The binder covers a helical surface of a bacterial four helix bundle protein, where leucine and methionine lie among charged and polar side chains. All structures and binding effects described here are computed estimates, untested by experiment.

The target's sequence is: MVKMDKSYKNLKIWQKADLVFDMVCEDIKNWPNDKVANSISYQVLDSTGSISANIAEGYGRGGPREFEQFLRYSRGSCAETDNWLFKAQKRNFITDSRYKSYEKLMEELNIKESTK

The starting binder, a nanobody with no reliably modeled pose, is: EVQLVESGGGLVQPGGSLRLSCAASGRRVLLLVMAWFRQAPGQEREFVAGIRLVDGSTLYADSVRGRFTNSRDNSKNTLYLQMNSLRAEDTAVYYCAALDVYVDDIPTSPSDFQYWGQGTLVTVSS

Modelled complex:
């Protein structure tokens, strides 16, 4: 049997992305049950989940060039996540200080995911 | 509202060990820094130990370094303080404190923390 390599969980960037997802999961539990909040919550869960998922997929494909490409996808998902979190902040679904925390975490992800 | 509840305090002899627990409940928010403070009678609350969730980094007051260990159980949303080699000077009410904002460095001032428990008494005496 082929054993799946789970070593992507040791990557610091994956762990940070996983934390951002967990933060979103807990935050949305406090949001109102209406069309706007539900729409934003669905979108931000999807985009935040893609941050860590792209890191894991890039790692699993096993080549440095492929890893770089999936890190670029992950950075794109960070931008989309910021878009949705900003909309949530403007509607007071999350506090200004919480939004700044997300912003800082995703900025750190973008730096570490960039190749040079 | 986030609620923090400490437990595990008690009476222990010098040189003994004790394990404190802090459970978070109430309003759902992922806590990004958790810390222990202590307050002896007539004293101000002083920082003991802190842990940052994002990378598990820890900070200890000089007086407890090497004797106390902070740890966290993600599955139970619980913070622990393992206190070894206890001294009479460690006698205090121990408070759990938390933040839901991301910070670069673990704060050590009580005014930097948003949420507080009610405290658990630790007495080190023969």

Residues are numbered sequentially along each chain, and CDR1, CDR2 and CDR3 are the nanobody's binding loops.

Does Leu30Lys weaken or strengthen binding to the target?

It is predicted to weaken it. Neither design settles into a dependable pose, so no contacts explain the cost of putting a charge at this CDR1 position. The starting design remains the running best.

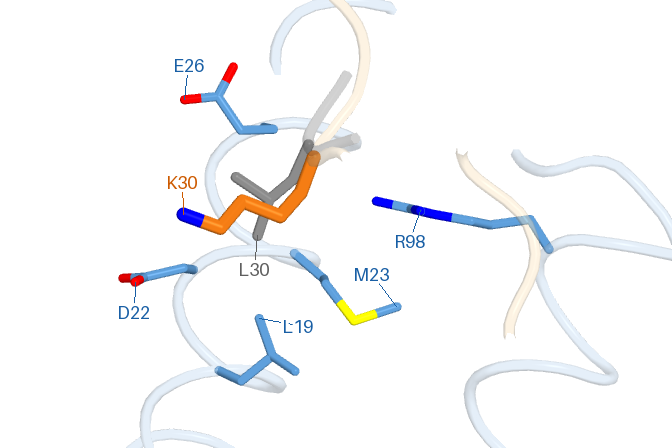
Leu30Lys is shown with the old side chain in gray, the new one in orange, and target residues, including Asp22, Met23 and Glu26, in blue. Dashes in these pictures mark polar contacts in a single prediction; the text follows the consensus of the predictions, so the two can differ.

Does Val101Gln sacrifice binding strength?

Yes, predicted strength falls. A small hydrophobic side chain in CDR3 becomes longer and polar, but with both poses uncertain, the reason for the loss is unknown.

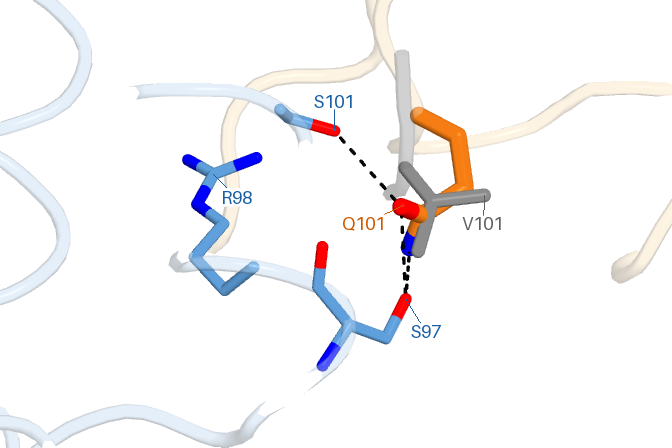
Val101Gln is shown with target Ser97, Arg98 and Ser101.

Can you tell me whether Leu53Arg damages the interface?

No damage is predicted; binding likely benefits. A credible pose emerges, with the CDR2 arginine resting against target Leu19. Its long carbon stem may suit the leucine while its charged tip stays hydrated. This variant becomes the running best.

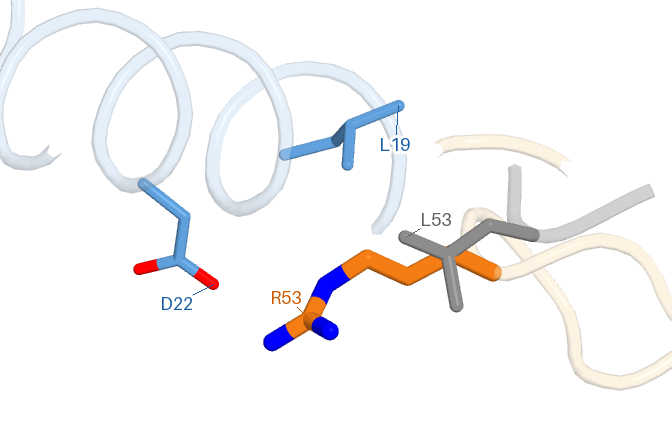
Leu53Arg is shown with target Leu19 and Asp22.

Does Val101Thr + Tyr102Lys + Asp104Gln show enhanced affinity over the running best?

No, predicted affinity is greatly diminished, and the pose becomes uncertain. Beforehand, binder Tyr102 lies against target Leu19, Ser101, Lys104, Leu105 and Glu108 and hydrogen-bonds to that glutamate. Binder Asp104 forms a salt bridge with target Lys104, while binder Val101 only grazes the surface. Losing the ring and the charge pair plausibly hurts, though the mutations' effects cannot be separated.

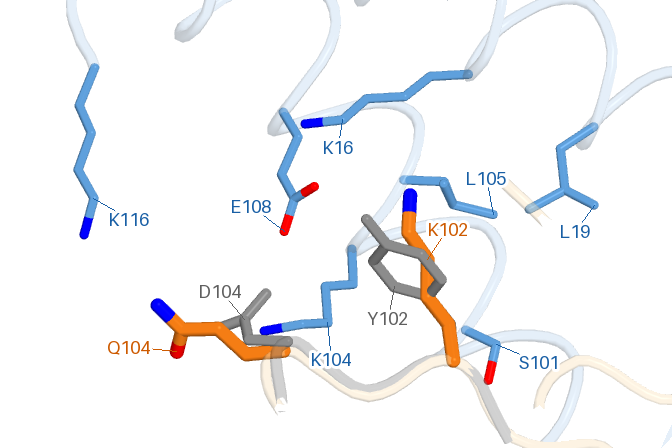
Tyr102Lys and Asp104Gln are laid onto the earlier pose, with target residues including Lys104, Leu105 and Glu108.

Does Arg27Ser + Asp100Leu + Tyr102Phe weaken or strengthen binding?

It weakens predicted binding sharply, leaving no reliable pose. Phenylalanine lacks the hydroxyl with which binder Tyr102 can bond to target Glu108. In the running best, binder Asp100 also has a backbone hydrogen bond with target Arg98, and binder Arg27 brushes target Asn30, so any of these mutations could contribute.

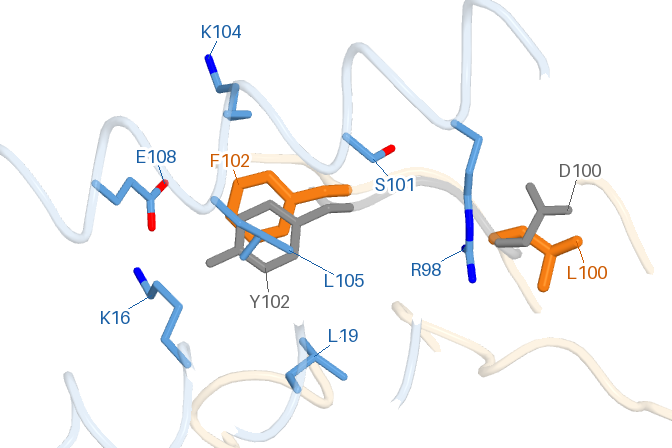
Tyr102Phe and Asp100Leu appear with target residues including Arg98, Leu105 and Glu108.

Does Leu30Ile + Leu31Phe sacrifice binding strength?

No, modeled strength improves, and both mutations are carried forward. Binder Ile30 keeps leucine's contacts with target Met23 and Glu26, leaves Asp22, and gains a backbone hydrogen bond with Arg98. Binder residue 31 makes no lasting contact in either form. Elsewhere, binder Arg27 settles against target Asn30, binder Val54 moves from target Lys16 to Leu105, and binder Leu32 and Tyr102 leave target Leu19. The pair may reseat the loops, but neither mutation can be credited alone.

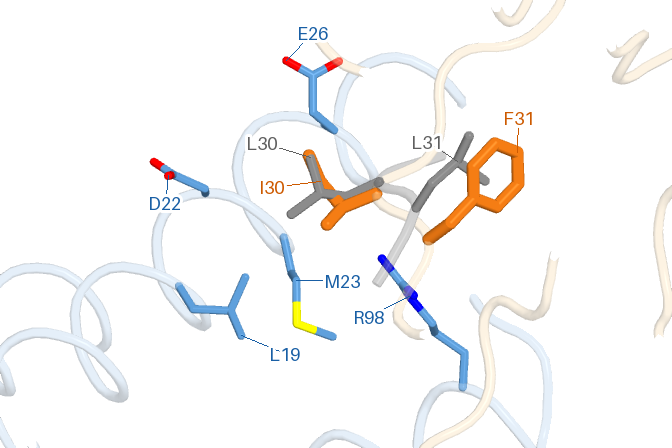
Leu30Ile + Leu31Phe appears with target residues including Met23, Glu26 and Arg98.

Can you tell me whether Arg27Pro + Arg53Gly + Asp100Glu damages the interface?

Yes, binding is expected to suffer badly, and the pose is no longer dependable. The replaced residues contact target Asn30, Leu19 and Arg98, respectively. Glycine removes the arginine that helped earlier, a plausible cause, although proline's rigidity or glutamate's extra length could also matter.

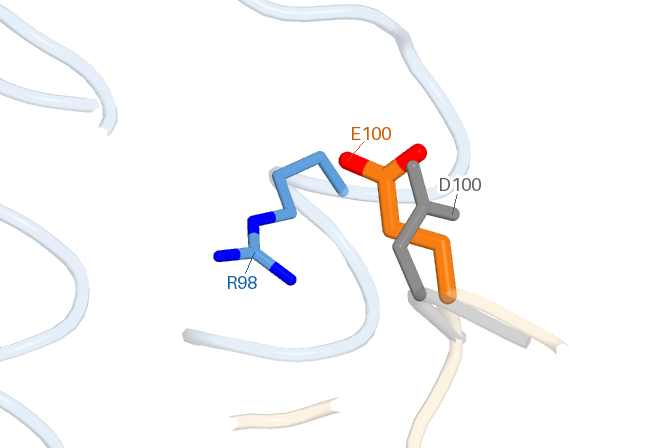
Asp100Glu is laid onto the earlier pose beside target Arg98.

Does the Tyr102Ile variant show enhanced affinity over the running best?

No, computed affinity is diminished. Isoleucine retains the backbone hydrogen bond with target Ser101 and the packing against Ser101, Lys104 and Leu105, but loses both packing and hydrogen bonding with Glu108. Tyrosine's reach and hydroxyl seem to outweigh the salt bridge gained between binder Asp104 and target Lys104.

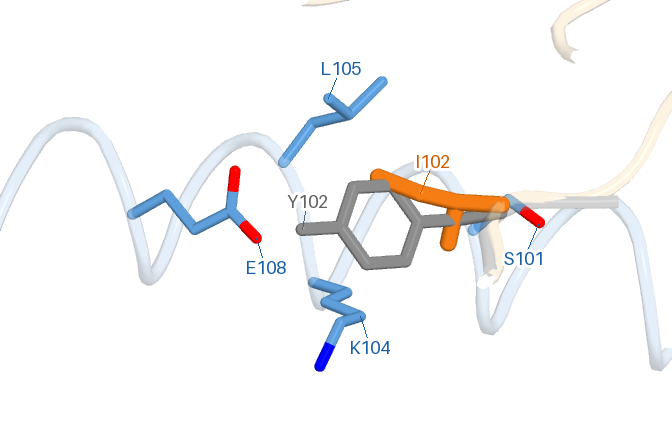
Tyr102Ile is shown with target Ser101, Lys104, Leu105 and Glu108.

Does Ile30Asp weaken or strengthen binding?

It greatly weakens modeled binding. The binder adopts a different pose, in which this residue meets target Pro64 instead of Met23, Glu26 and Arg98. A carboxylate is probably a poor match for a methionine flanked by acidic residues.

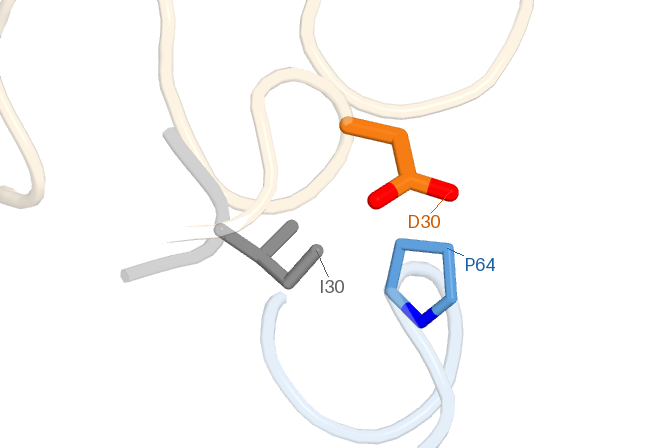
Ile30Asp appears beside target Pro64, with the old binder laid onto the new pose.

Does Val29Phe sacrifice binding strength?

Yes, a great deal of predicted strength is lost. Valine only skims target Arg98, whereas phenylalanine packs against it. That fuller contact does not explain the loss; the ring may be too bulky for this part of CDR1.

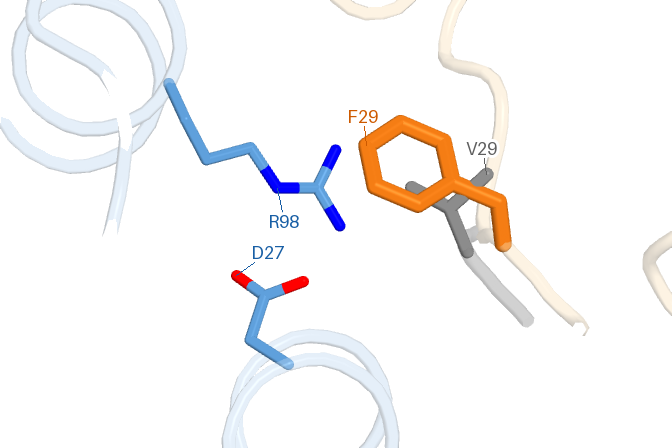
Val29Phe is shown with target Asp27 and Arg98.

Can you tell me whether Asp105Glu damages the interface?

Yes, binding is predicted to suffer. Neither acidic side chain at this CDR3 position touches the target consistently, and binder Val54 gains contact with target Lys16, so the contacts leave the result unexplained.

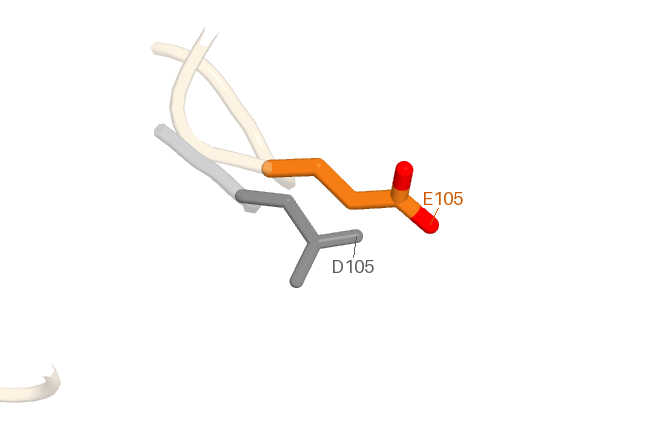
Asp105Glu is shown with no target residue close enough to draw.

Does the Arg28Asn variant show enhanced affinity over the running best?

No, expected affinity drops steeply. Binder Arg28 has a backbone hydrogen bond with target Asn30, while the variant has no trustworthy pose. Such a bond need not require arginine, so it does not fully account for the loss.

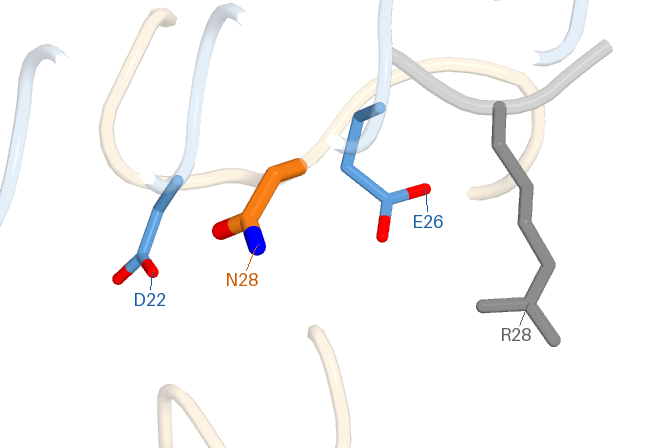
Arg28Asn is laid onto the earlier pose with target Asp22 and Glu26.

Does Val29Thr weaken or strengthen binding?

It greatly strengthens predicted binding and joins the running best. Where valine only brushes target Arg98, threonine hydrogen-bonds to target Glu26 through both backbone and side chain. It is about the size of valine, so it probably supplies a hydroxyl without crowding the loop. Binder Arg28 also gains a salt bridge with target Asp27, though it nears the like charge of target Arg98. Binder Ile30 regains target Asp22 and gives up its backbone bond with Arg98.

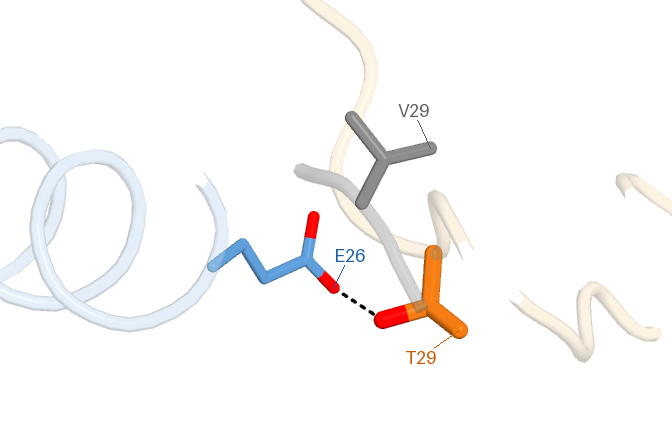
Val29Thr appears beside target Glu26, with the old binder laid onto the new pose.

Does Arg28Tyr sacrifice binding strength?

Yes, computed strength declines. Tyrosine lies against target Lys29 and Asn30, with a backbone hydrogen bond to the latter, but the salt bridge to target Asp27 disappears, as do binder Thr29's bonds to target Glu26. These losses apparently outweigh the gains, which include a restored backbone bond between binder Ile30 and target Arg98.

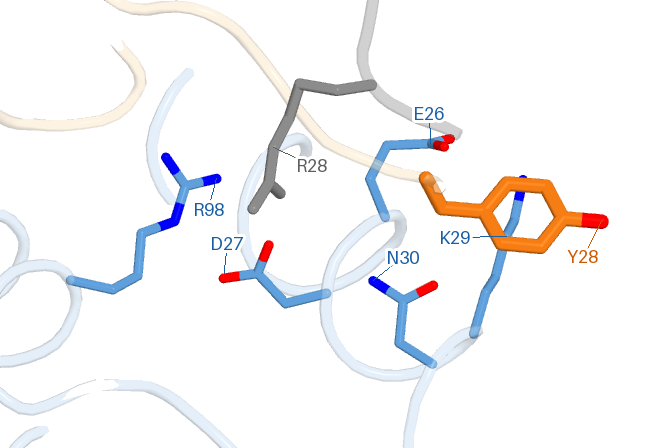
Arg28Tyr appears with target residues including Asp27, Lys29 and Asn30.

Can you tell me whether Thr29Arg damages the interface?

Yes, modeled binding suffers severely. Arginine forms a salt bridge with target Glu26 in place of threonine's hydrogen bonds, but binder Arg28 loses its bridge to target Asp27 and binder Ile30 loses contact with Glu26. As with phenylalanine, a large side chain seems to fit poorly here, even with a complementary charge.

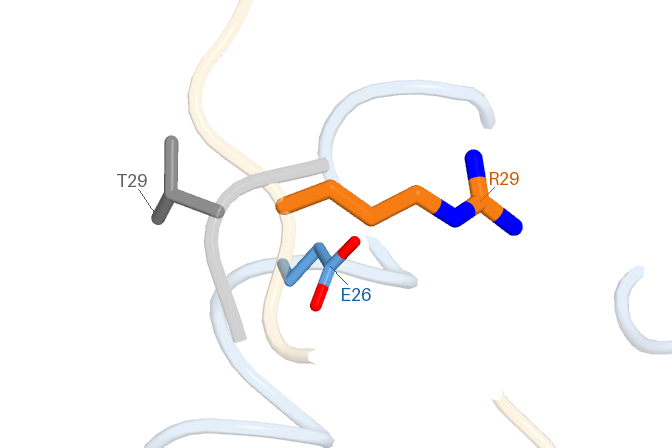
Thr29Arg is shown with target Glu26.

Does Leu32Phe + Val33Ala + Asp112Glu show enhanced affinity over the running best?

Yes, predicted affinity is enhanced, and the mutations are kept. Binder Phe32 retains leucine's contacts with target Met23 and Leu105 and adds Ser101. Binder residues 33 and 112 have no persistent contact before or after. Binder Asp100 loses its backbone bond with target Arg98, and binder Tyr102 stops packing against target Glu108 but keeps the hydrogen bond. The new ring may fill the surface better, though no variant isolates it.

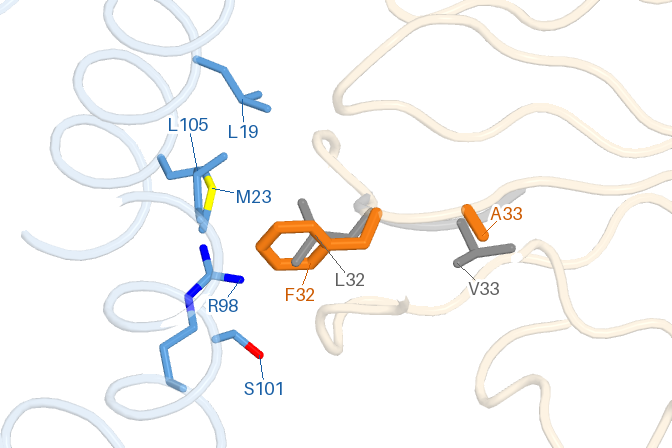
Leu32Phe and Val33Ala appear with target residues including Met23, Ser101 and Leu105.

Which design is best overall?

It carries Val29Thr + Leu30Ile + Leu31Phe + Leu32Phe + Val33Ala + Leu53Arg + Asp112Glu, has a confidently modeled interface, and is predicted to bind far better than the start.

Its sequence is: EVQLVESGGGLVQPGGSLRLSCAASGRRTIFFAMAWFRQAPGQEREFVAGIRRVDGSTLYADSVRGRFTNSRDNSKNTLYLQMNSLRAEDTAVYYCAALDVYVDDIPTSPSEFQYWGQGTLVTVSS

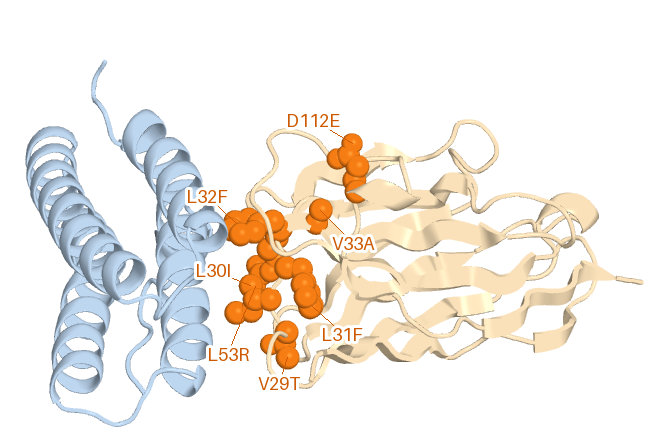
The final complex shows the target in pale blue and the binder in pale orange, with side chains that differ from the start as orange spheres.

What does this target want from a binder?

The predictions favor hydrophobic packing bordered by well-placed polar partners for the target's acidic residues. In CDR1, that means arginine at 28 for target Asp27, a small hydroxyl-bearing threonine at 29 for target Glu26, and hydrophobic side chains at 30 and 32 over target Met23, with the latter also reaching Leu105. In CDR2, arginine at 53 is favored against target Leu19, while binder Arg52, never varied, forms a salt bridge with target Glu108. In CDR3, tyrosine at 102 both covers target Lys104 and Leu105 and hydrogen-bonds to Glu108.

The predictions disfavor charge at binder position 30, bulk at 29, and the tested replacements for binder Arg28 and Tyr102. They also caution against adding a contact, even a salt bridge, at the expense of those its neighbors already make.